# Shaping a nanobody against a bacterial DUF1801 protein

The target was a bacterial DUF1801 domain-containing protein.

Target sequence: MVALTHGSKSEIQAIRSLILGADPSISEGIKWNAPSFRTTEYFATTNLREKNGVGVVLHLGAKVREIPPGGMTIDDPEKLLQWLAKDRAALALTDMNDFNAKKAAFLGIIRSWITYV

Starting nanobody: EVQLVESGGGLVQPGGSLRLSCAASGRTDNVISMGWYRQAPGKGRELVAGIQGFDGETGYADSVKGRFTISRDNAKNTLYLQMNSLRPEDTAVYYCAFRVLIVSGPPLGAKYYWGQGTLVTVSS

In silico complex, binder last:
Amino acid sequence: MVALTHGSKSEIQAIRSLILGADPSISEGIKWNAPSFRTTEYFATTNLREKNGVGVVLHLGAKVREIPPGGMTIDDPEKLLQWLAKDRAALALTDMNDFNAKKAAFLGIIRSWITYV
Amino acid sequence: EVQLVESGGGLVQPGGSLRLSCAASGRTDNVISMGWYRQAPGKGRELVAGIQGFDGETGYADSVKGRFTISRDNAKNTLYLQMNSLRPEDTAVYYCAFRVLIVSGPPLGAKYYWGQGTLVTVSS
Repeated sequence: MVALTHGSKSEIQAIRSLILGADPSISEGIKWNAPSFRTTEYFATTNLREKNGVGVVLHLGAKVREIPPGGMTIDDPEKLLQWLAKDRAALALTDMNDFNAKKAAFLGIIRSWITYV
Repeated sequence: EVQLVESGGGLVQPGGSLRLSCAASGRTDNVISMGWYRQAPGKGRELVAGIQGFDGETGYADSVKGRFTISRDNAKNTLYLQMNSLRPEDTAVYYCAFRVLIVSGPPLGAKYYWGQGTLVTVSS
């Protein structure tokens, strides 16, 4: 199995383009030594330490947020998210074929996620 | 760098039609979105119509919905705006813009590239 961690340049650029293109309010910066994305607060951070590809961690930044009991309601019909907490989830992409297969669902997740930011 | 050249503007009577073209050249990979903007005298620049790069989804300002159609010919690297049922309030300089991912060095983010504009005048 091919490890694409730092050879994942194309996947990183595709993820950045997708997130930035999801809504005009989204901007990019460096947080946690990786490309990260914000509206009012940072809500997404690339994880470049994935063994087989590139990860994205979705979160609500440092500010205290009021969310419903039981967590956020995110429309994730393809089950792309691994939930780490009520307000934190991870997604991984192994290669460009995997990105192309997931991109529509990923876009929908981003658009839903930023409504809680 | 990306270079954008608009064409197709001119003088047209109310109810008429025009088709704007935007020829793109240079490094046109990593385009996040493309669009047409307009600026009437004394007003700010406003988005008229856009296409998202990753899924081709289009969006329109309410003032032009049903009258304007944005499209792209990927083989010719050209963006179009078909403008029908033109009204005097559509008079403006129309600009083509590409929003392109910054892929080399800081700062990260995206950059807008703009054409020089093409004038559309709707007058009887």

All structures, and all verdicts on whether binding rose, fell or held, were computed rather than measured.

## CDR2 and the target helices

The first mutant combined Q52S, F54V and E57A in CDR2 with P106S in CDR3. In the starting nanobody, Gln52 grazed the target's Gly21 and Arg111, Phe54 lay against its Leu107, and Glu57 formed a salt bridge with its Arg111. Pro106 had no lasting contact.

The predicted consequence was strengthened binding, and this mutant became the template, the design on which further replacements were made. Ser52 hydrogen-bonded to the backbone of target Gly21, and Val54 settled among target Leu18, Gly21 and Leu107. Ala57 only brushed target Arg111, but binder Asp55 took over the salt bridge and also met target Leu107. Framework Leu47 reached target Pro24, Ser106 grazed target Met1, and binder Leu101 left target Gln13. Smaller side chains may have let CDR2 sit closer to the helices, though no single replacement can be credited.

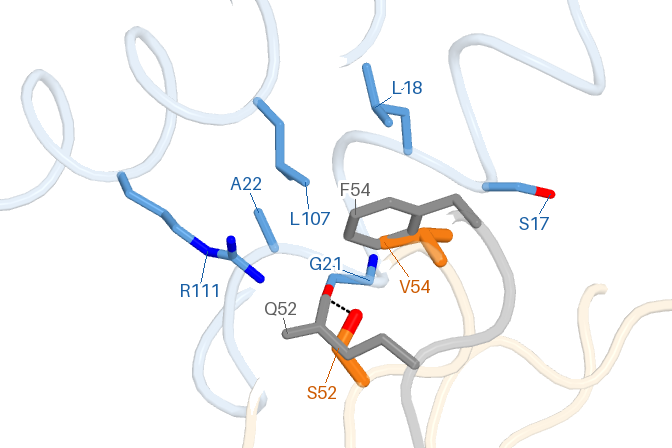
F54V and Q52S, with old side chains in gray, new ones in orange, and target residues including Leu18, Gly21, Leu107 and Arg111 in blue. These views use one predicted model apiece and draw its polar contacts as dashes; the discussion ignores those that don't recur across predictions.

The next mutant paired V54Y with V103D. Val54 occupied the patch formed by target Leu18, Gly21 and Leu107, while Val103 rested on target Gln13 and made a backbone hydrogen bond to it. The pair was predicted to be strongly unfavorable for binding, and no reliable bound arrangement emerged. Tyrosine may have crowded the patch, or aspartate may have been costly to shield from water.

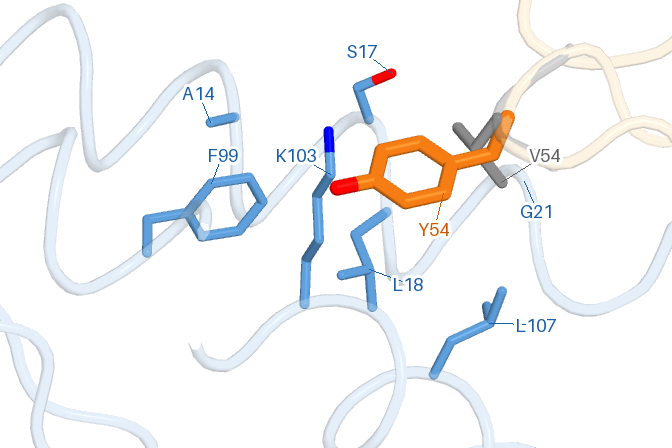
V54Y and its target surroundings, including Leu18, Gly21, Phe99 and Leu107.

## Around target Leu20 and Gly21

R99M replaced a CDR3 arginine that hydrogen-bonded to the backbone of target Leu20 and Ile26. Where this replacement was made, predicted affinity fell steeply, and the nanobody could not be placed with confidence. Methionine is long and flexible but cannot donate side-chain hydrogen bonds. The likely loss was the guanidinium group, which suits the carbonyl oxygens left exposed where a helix gives way to a loop.

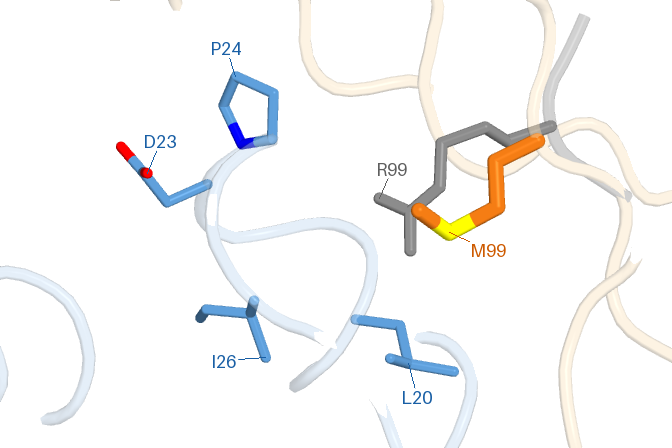
R99M beside target Leu20, Asp23, Pro24 and Ile26.

A110V changed a CDR3 alanine that had no persistent contact with the target. Predicted affinity after the replacement was improved, and the mutant became the template. Val110 now leaned on target Leu20. Its extra methyl groups probably closed a gap that alanine could not span, covering hydrophobic surface on a residue whose backbone binder Arg99 already held.

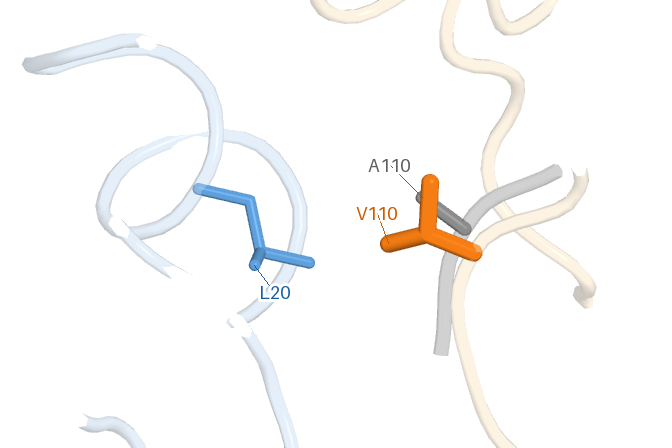
A110V next to target Leu20.

V54N and I102E came together. In this template Val54 touched target Gly21 and Leu107, and Ile102 made a backbone hydrogen bond to target Arg16. The computed consequence was weakened binding, so neither was kept. Asn54 stayed against target Gly21 and hydrogen-bonded to the backbone there and at Leu18, but no longer met Leu107. Glu102 retained the bond to target Arg16. The new hydrogen bonds may not have repaid the cost of burying an amide, although the glutamate could equally have been responsible.

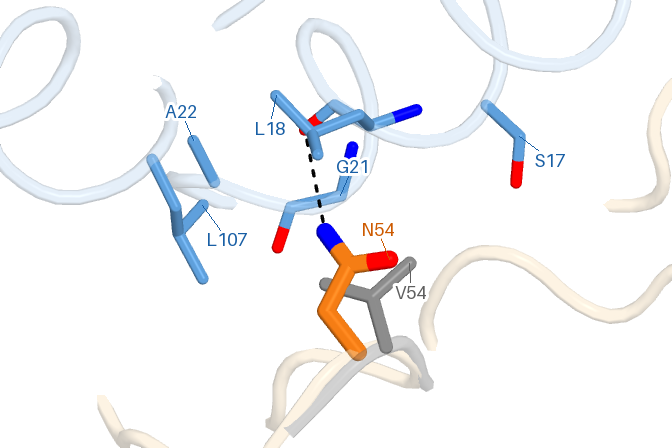
V54N among target Ser17, Leu18, Gly21, Ala22 and Leu107.

## CDR3 along target Arg16 and Glu28

G105P put proline in place of a CDR3 glycine with no regular partner on the target. It was predicted to be roughly neutral for binding, and the template stayed as it was. Pro105 found no partner either. Binder Arg99 lost its bond to target Leu20, Leu101 its contact with target Ser17, and Val103 its backbone bond to target Gln13. Perhaps these contacts were marginal, or a stiffer loop offset their loss.

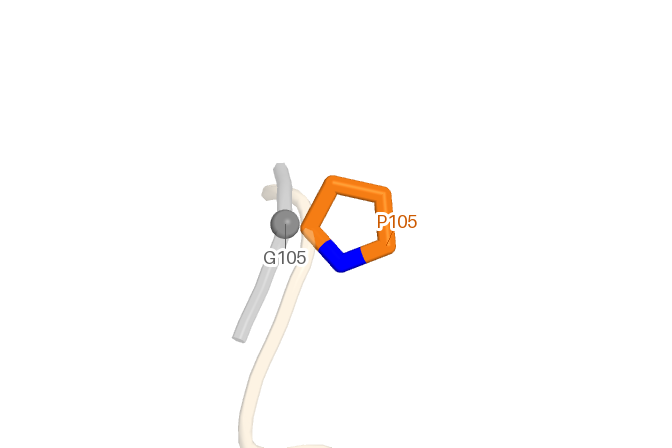
G105P, with no target residue near enough to be drawn.

Another mutant carried G50P, L101A, I102E and G109K. Gly50 made no stable contact, and Leu101 lay across target Arg16 and Ser17. Backbone hydrogen bonds tied Ile102 to target Arg16, and Gly109 to both Arg16 and Glu28 of the target. With these replacements, modelled affinity dropped sharply and no convincing complex formed. Alanine would remove packing surface, and either glycine replacement could distort the binder's backbone, but the effects cannot be separated.

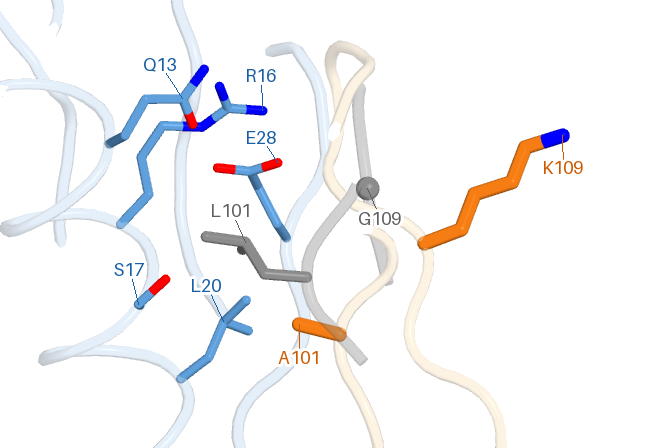
L101A and G109K with target Gln13, Arg16, Ser17, Leu20 and Glu28.

S52T, R99K, L101I and I102D were then combined. Ser52 bonded to the backbone of target Gly21, and Arg99 to that of target Leu20, Pro24 and Ile26, while also resting on the proline. Leu101 covered target Arg16 and Ser17, and Ile102 had its backbone bond to that arginine. Expected affinity afterward was greatly reduced, with no dependable structure to inspect. Most of these replacements look conservative, yet lysine cannot reproduce arginine's broad, planar array of donors, and threonine and isoleucine add branching beside the backbone. Any of that, or the new aspartate, might have spoiled the fit.

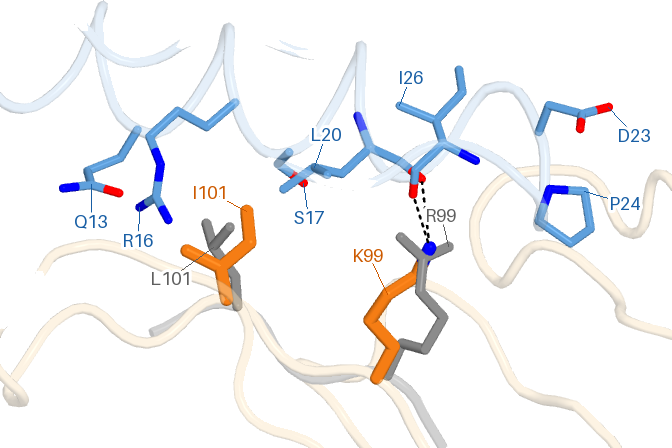
R99K and L101I near target residues including Arg16, Ser17, Leu20, Pro24 and Ile26.

L108I and G109R altered neighbors in CDR3. Leu108 was then touching target Met1 and Arg16, and Gly109 made its backbone bonds to target Arg16 and Glu28. The predicted consequence was much weaker binding, and the nanobody's position became uncertain. A positive charge near target Glu28 might seem attractive, but target Arg16 was also close. Both mutants with a long, basic residue at 109 fared badly, which suggests repulsion or a need for glycine, though neither tested that position alone.

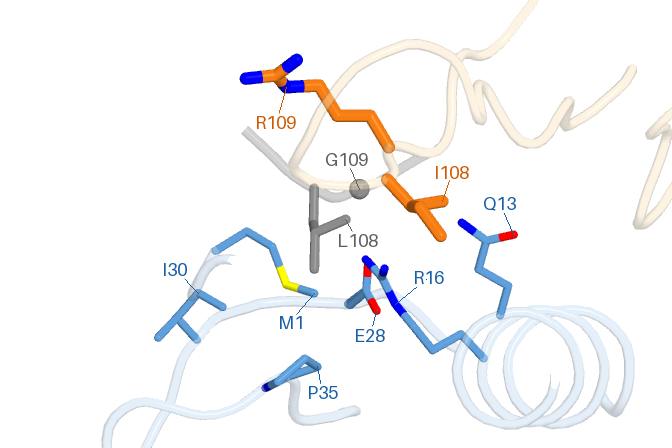
L108I and G109R with target residues including Met1, Arg16, Glu28 and Ile30.

## CDR1 and the neighboring loops

I32V was tried together with G105P. Ile32, in CDR1, sat against target Ser17 and Leu20, while Gly105 still lacked a steady partner. The pair was computed to be favorable for binding and was carried forward as the template. Val32 kept the same neighbors, and Pro105 remained off the target. Binder Leu108 gained packing against target Glu28 and Ile30, while Leu101 left target Ser17 and Val103 lost its backbone bond to target Gln13. Since G105P alone had been neutral, the gain points to I32V, by itself or in concert with the proline. The shorter side chain may have let CDR3 settle better on the target's strand.

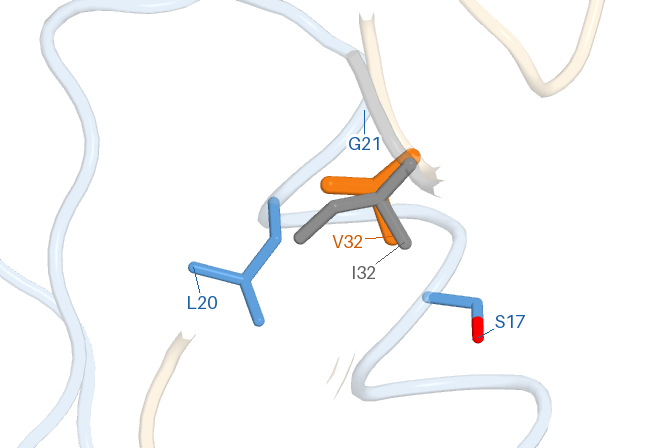
I32V beside target Ser17, Leu20 and Gly21.

S52R and I102G replaced the serine bonded to the backbone of target Gly21 and the isoleucine whose backbone held target Arg16. Where both were made, predicted affinity slid a long way, leaving no trustworthy binding mode. Arginine may have been too large for the serine's place, or repelled by target Arg111, and glycine may have loosened CDR3.

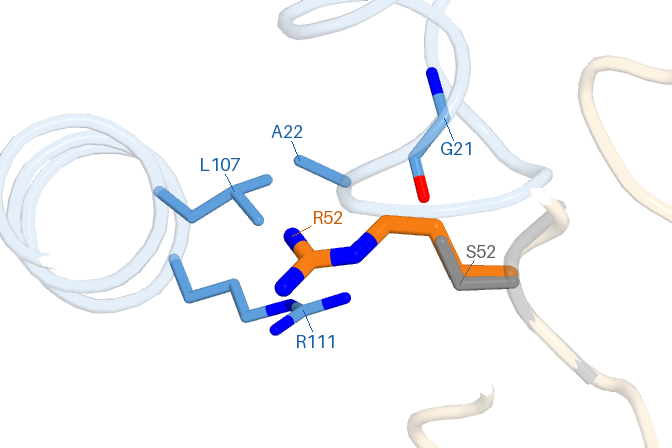
S52R laid onto the template's pose, with target Gly21, Ala22, Leu107 and Arg111.

D55N was paired with L101F. Asp55 touched target Leu107 and formed the salt bridge with target Arg111, and Leu101 lay along target Arg16. Modelled affinity after these replacements was far lower, and the complex could not be confidently defined. Asparagine keeps roughly aspartate's shape without its charge, so losing the salt bridge is one plausible cause. A rigid ring crowding the target helix is another.

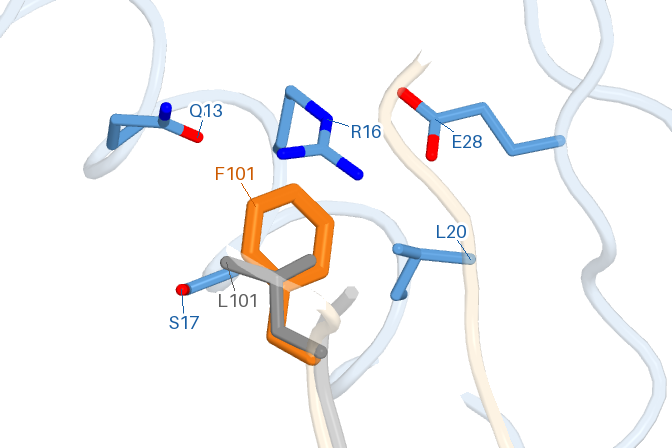
L101F superimposed on the template's pose, near target residues including Gln13, Arg16, Ser17 and Leu20.

## The target's Pro24 loop and the middle of CDR3

A57Y and R99L changed the alanine that brushed target Arg111 and the arginine that bonded to the backbone of target Leu20, Pro24 and Ile26. The expected consequence was severely weakened binding. Tyr57 packed against target Arg111 and Leu101 regained target Ser17, but Leu99 made no lasting contact and Gly109 lost its bond to target Glu28. Given the result with R99M, the missing arginine was the likeliest cause, and the added packing did not compensate.

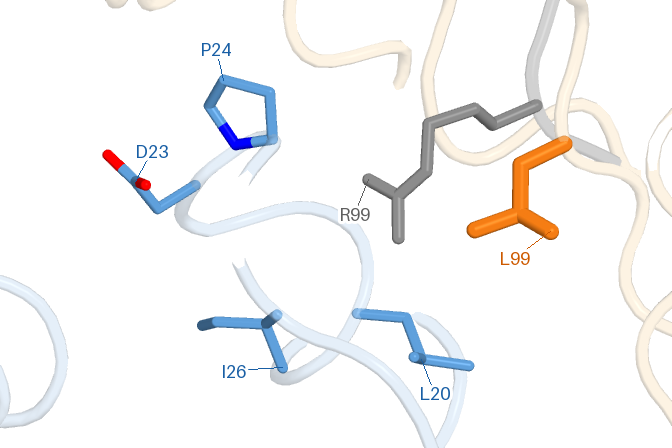
R99L with target Leu20, Asp23, Pro24 and Ile26.

I102W changed a residue whose only steady contact was its backbone hydrogen bond to target Arg16. It was predicted to be unfavorable for binding and was not kept. Trp102 preserved that bond, so the contacts do not explain the decline. Isoleucine's branched side chain may help shape the loop, which would fit the poorer mutants carrying glutamate, aspartate or glycine here.

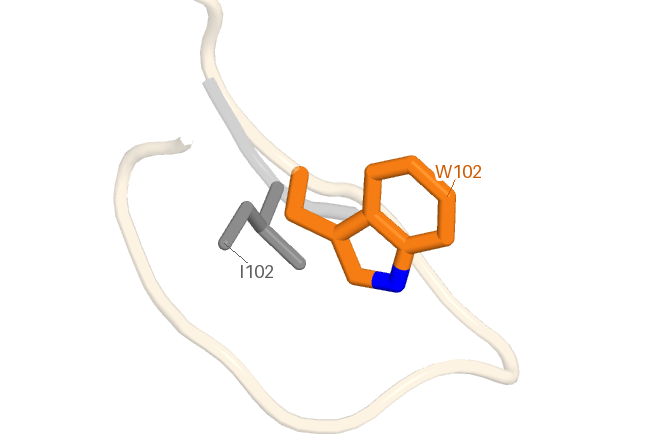
I102W, with no target residue within drawing range.

S33K, S52G, D55I and R99E spanned all the CDRs. Ser33 grazed target Pro24, Ser52 bonded to target Gly21, Asp55 engaged target Leu107 and Arg111, and Arg99 held the target backbone at Leu20, Pro24 and Ile26. With this set, computed affinity fell heavily.

The nanobody shifted on the target. Glu99 had no stable contact, while Lys33 lay on target Leu20 and bonded to the backbone there and at Asp23, Pro24 and Ile26. Gly52 only skimmed target Gly21, and Ile55 met target Leu18, Lys103 and Leu107, with no salt bridge. Binder Ala57, Thr58 and Leu101 picked up target Leu107, Arg111 and Gln13, respectively, but Val54 left target Gly21 and Val110 left target Leu20. That lysine took over arginine's partners suggests this loop attracts a positive group, although the substitute did not rescue the mutant.

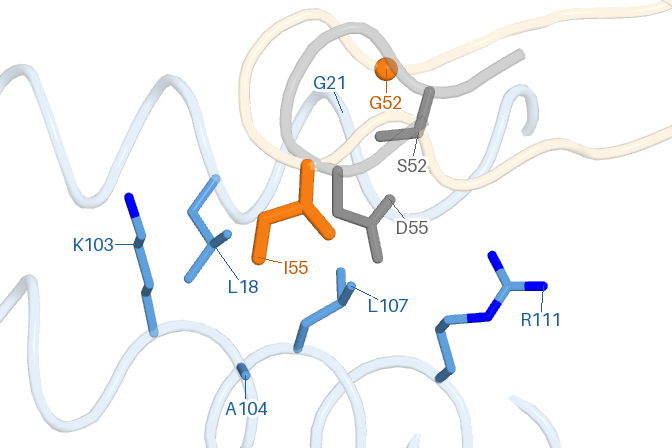
D55I and S52G among target residues including Leu18, Gly21, Lys103, Leu107 and Arg111.

S104A removed the hydroxyl from a CDR3 serine that had no sustained contact with the target. Predicted affinity afterward was essentially unchanged, and the template was retained. Ala104 also stayed clear of the target, so the hydroxyl probably contributed little.

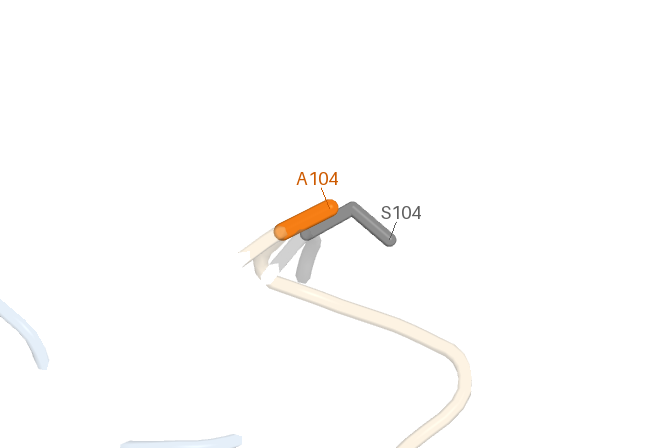
S104A, with no target residue close enough to appear.

## The whole interface

The best design was the template carrying I32V, Q52S, F54V, E57A, G105P, P106S and A110V. It was predicted to bind far better than the starting nanobody, although its interface was modelled with only moderate confidence.

Final nanobody: EVQLVESGGGLVQPGGSLRLSCAASGRTDNVVSMGWYRQAPGKGRELVAGISGVDGATGYADSVKGRFTISRDNAKNTLYLQMNSLRPEDTAVYYCAFRVLIVSPSPLGVKYYWGQGTLVTVSS

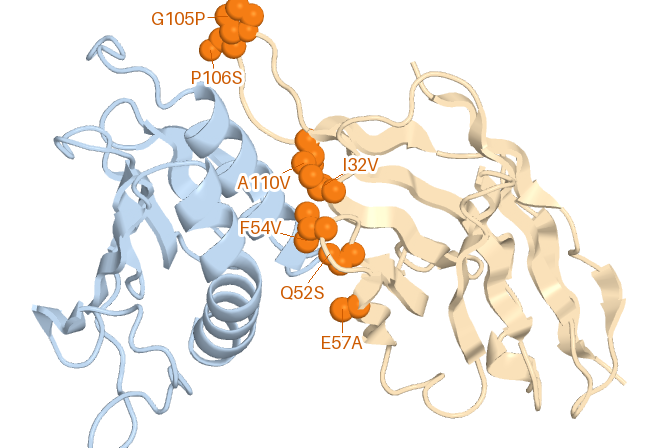
The final complex, with the target in pale blue, the binder in pale orange, and side chains that differ from the start as orange spheres.

The predictions most clearly favored arginine at binder position 99, donating hydrogen bonds to the backbone of target Leu20, Pro24 and Ile26. Every mutant without it fared far worse. Around it they favored modest hydrophobic side chains, with Val32 and Val110 on target Leu20 and framework Leu47 on target Pro24. In CDR2, the preferred combination was a small donor at 52 for target Gly21, a compact nonpolar residue at 54 between target Leu18 and Leu107, and an acid at 55 for target Arg111.

Along CDR3, the favored design kept Leu101 on target Arg16, Leu108 on the target's strand residues Glu28, Ile30 and Pro35, and backbone bonds from Ile102 to target Arg16 and from Gly109 to target Glu28. Positions 104 and 105 tolerated the replacements tried. The predictions argued directly against giving up Arg99 or placing tryptophan at 102. Less certainly, because the replacements came in groups, they also discouraged bulky side chains at 52, 54 and 101, acids at 102 and 103, long basic residues at 109, and loss of the charge at 55.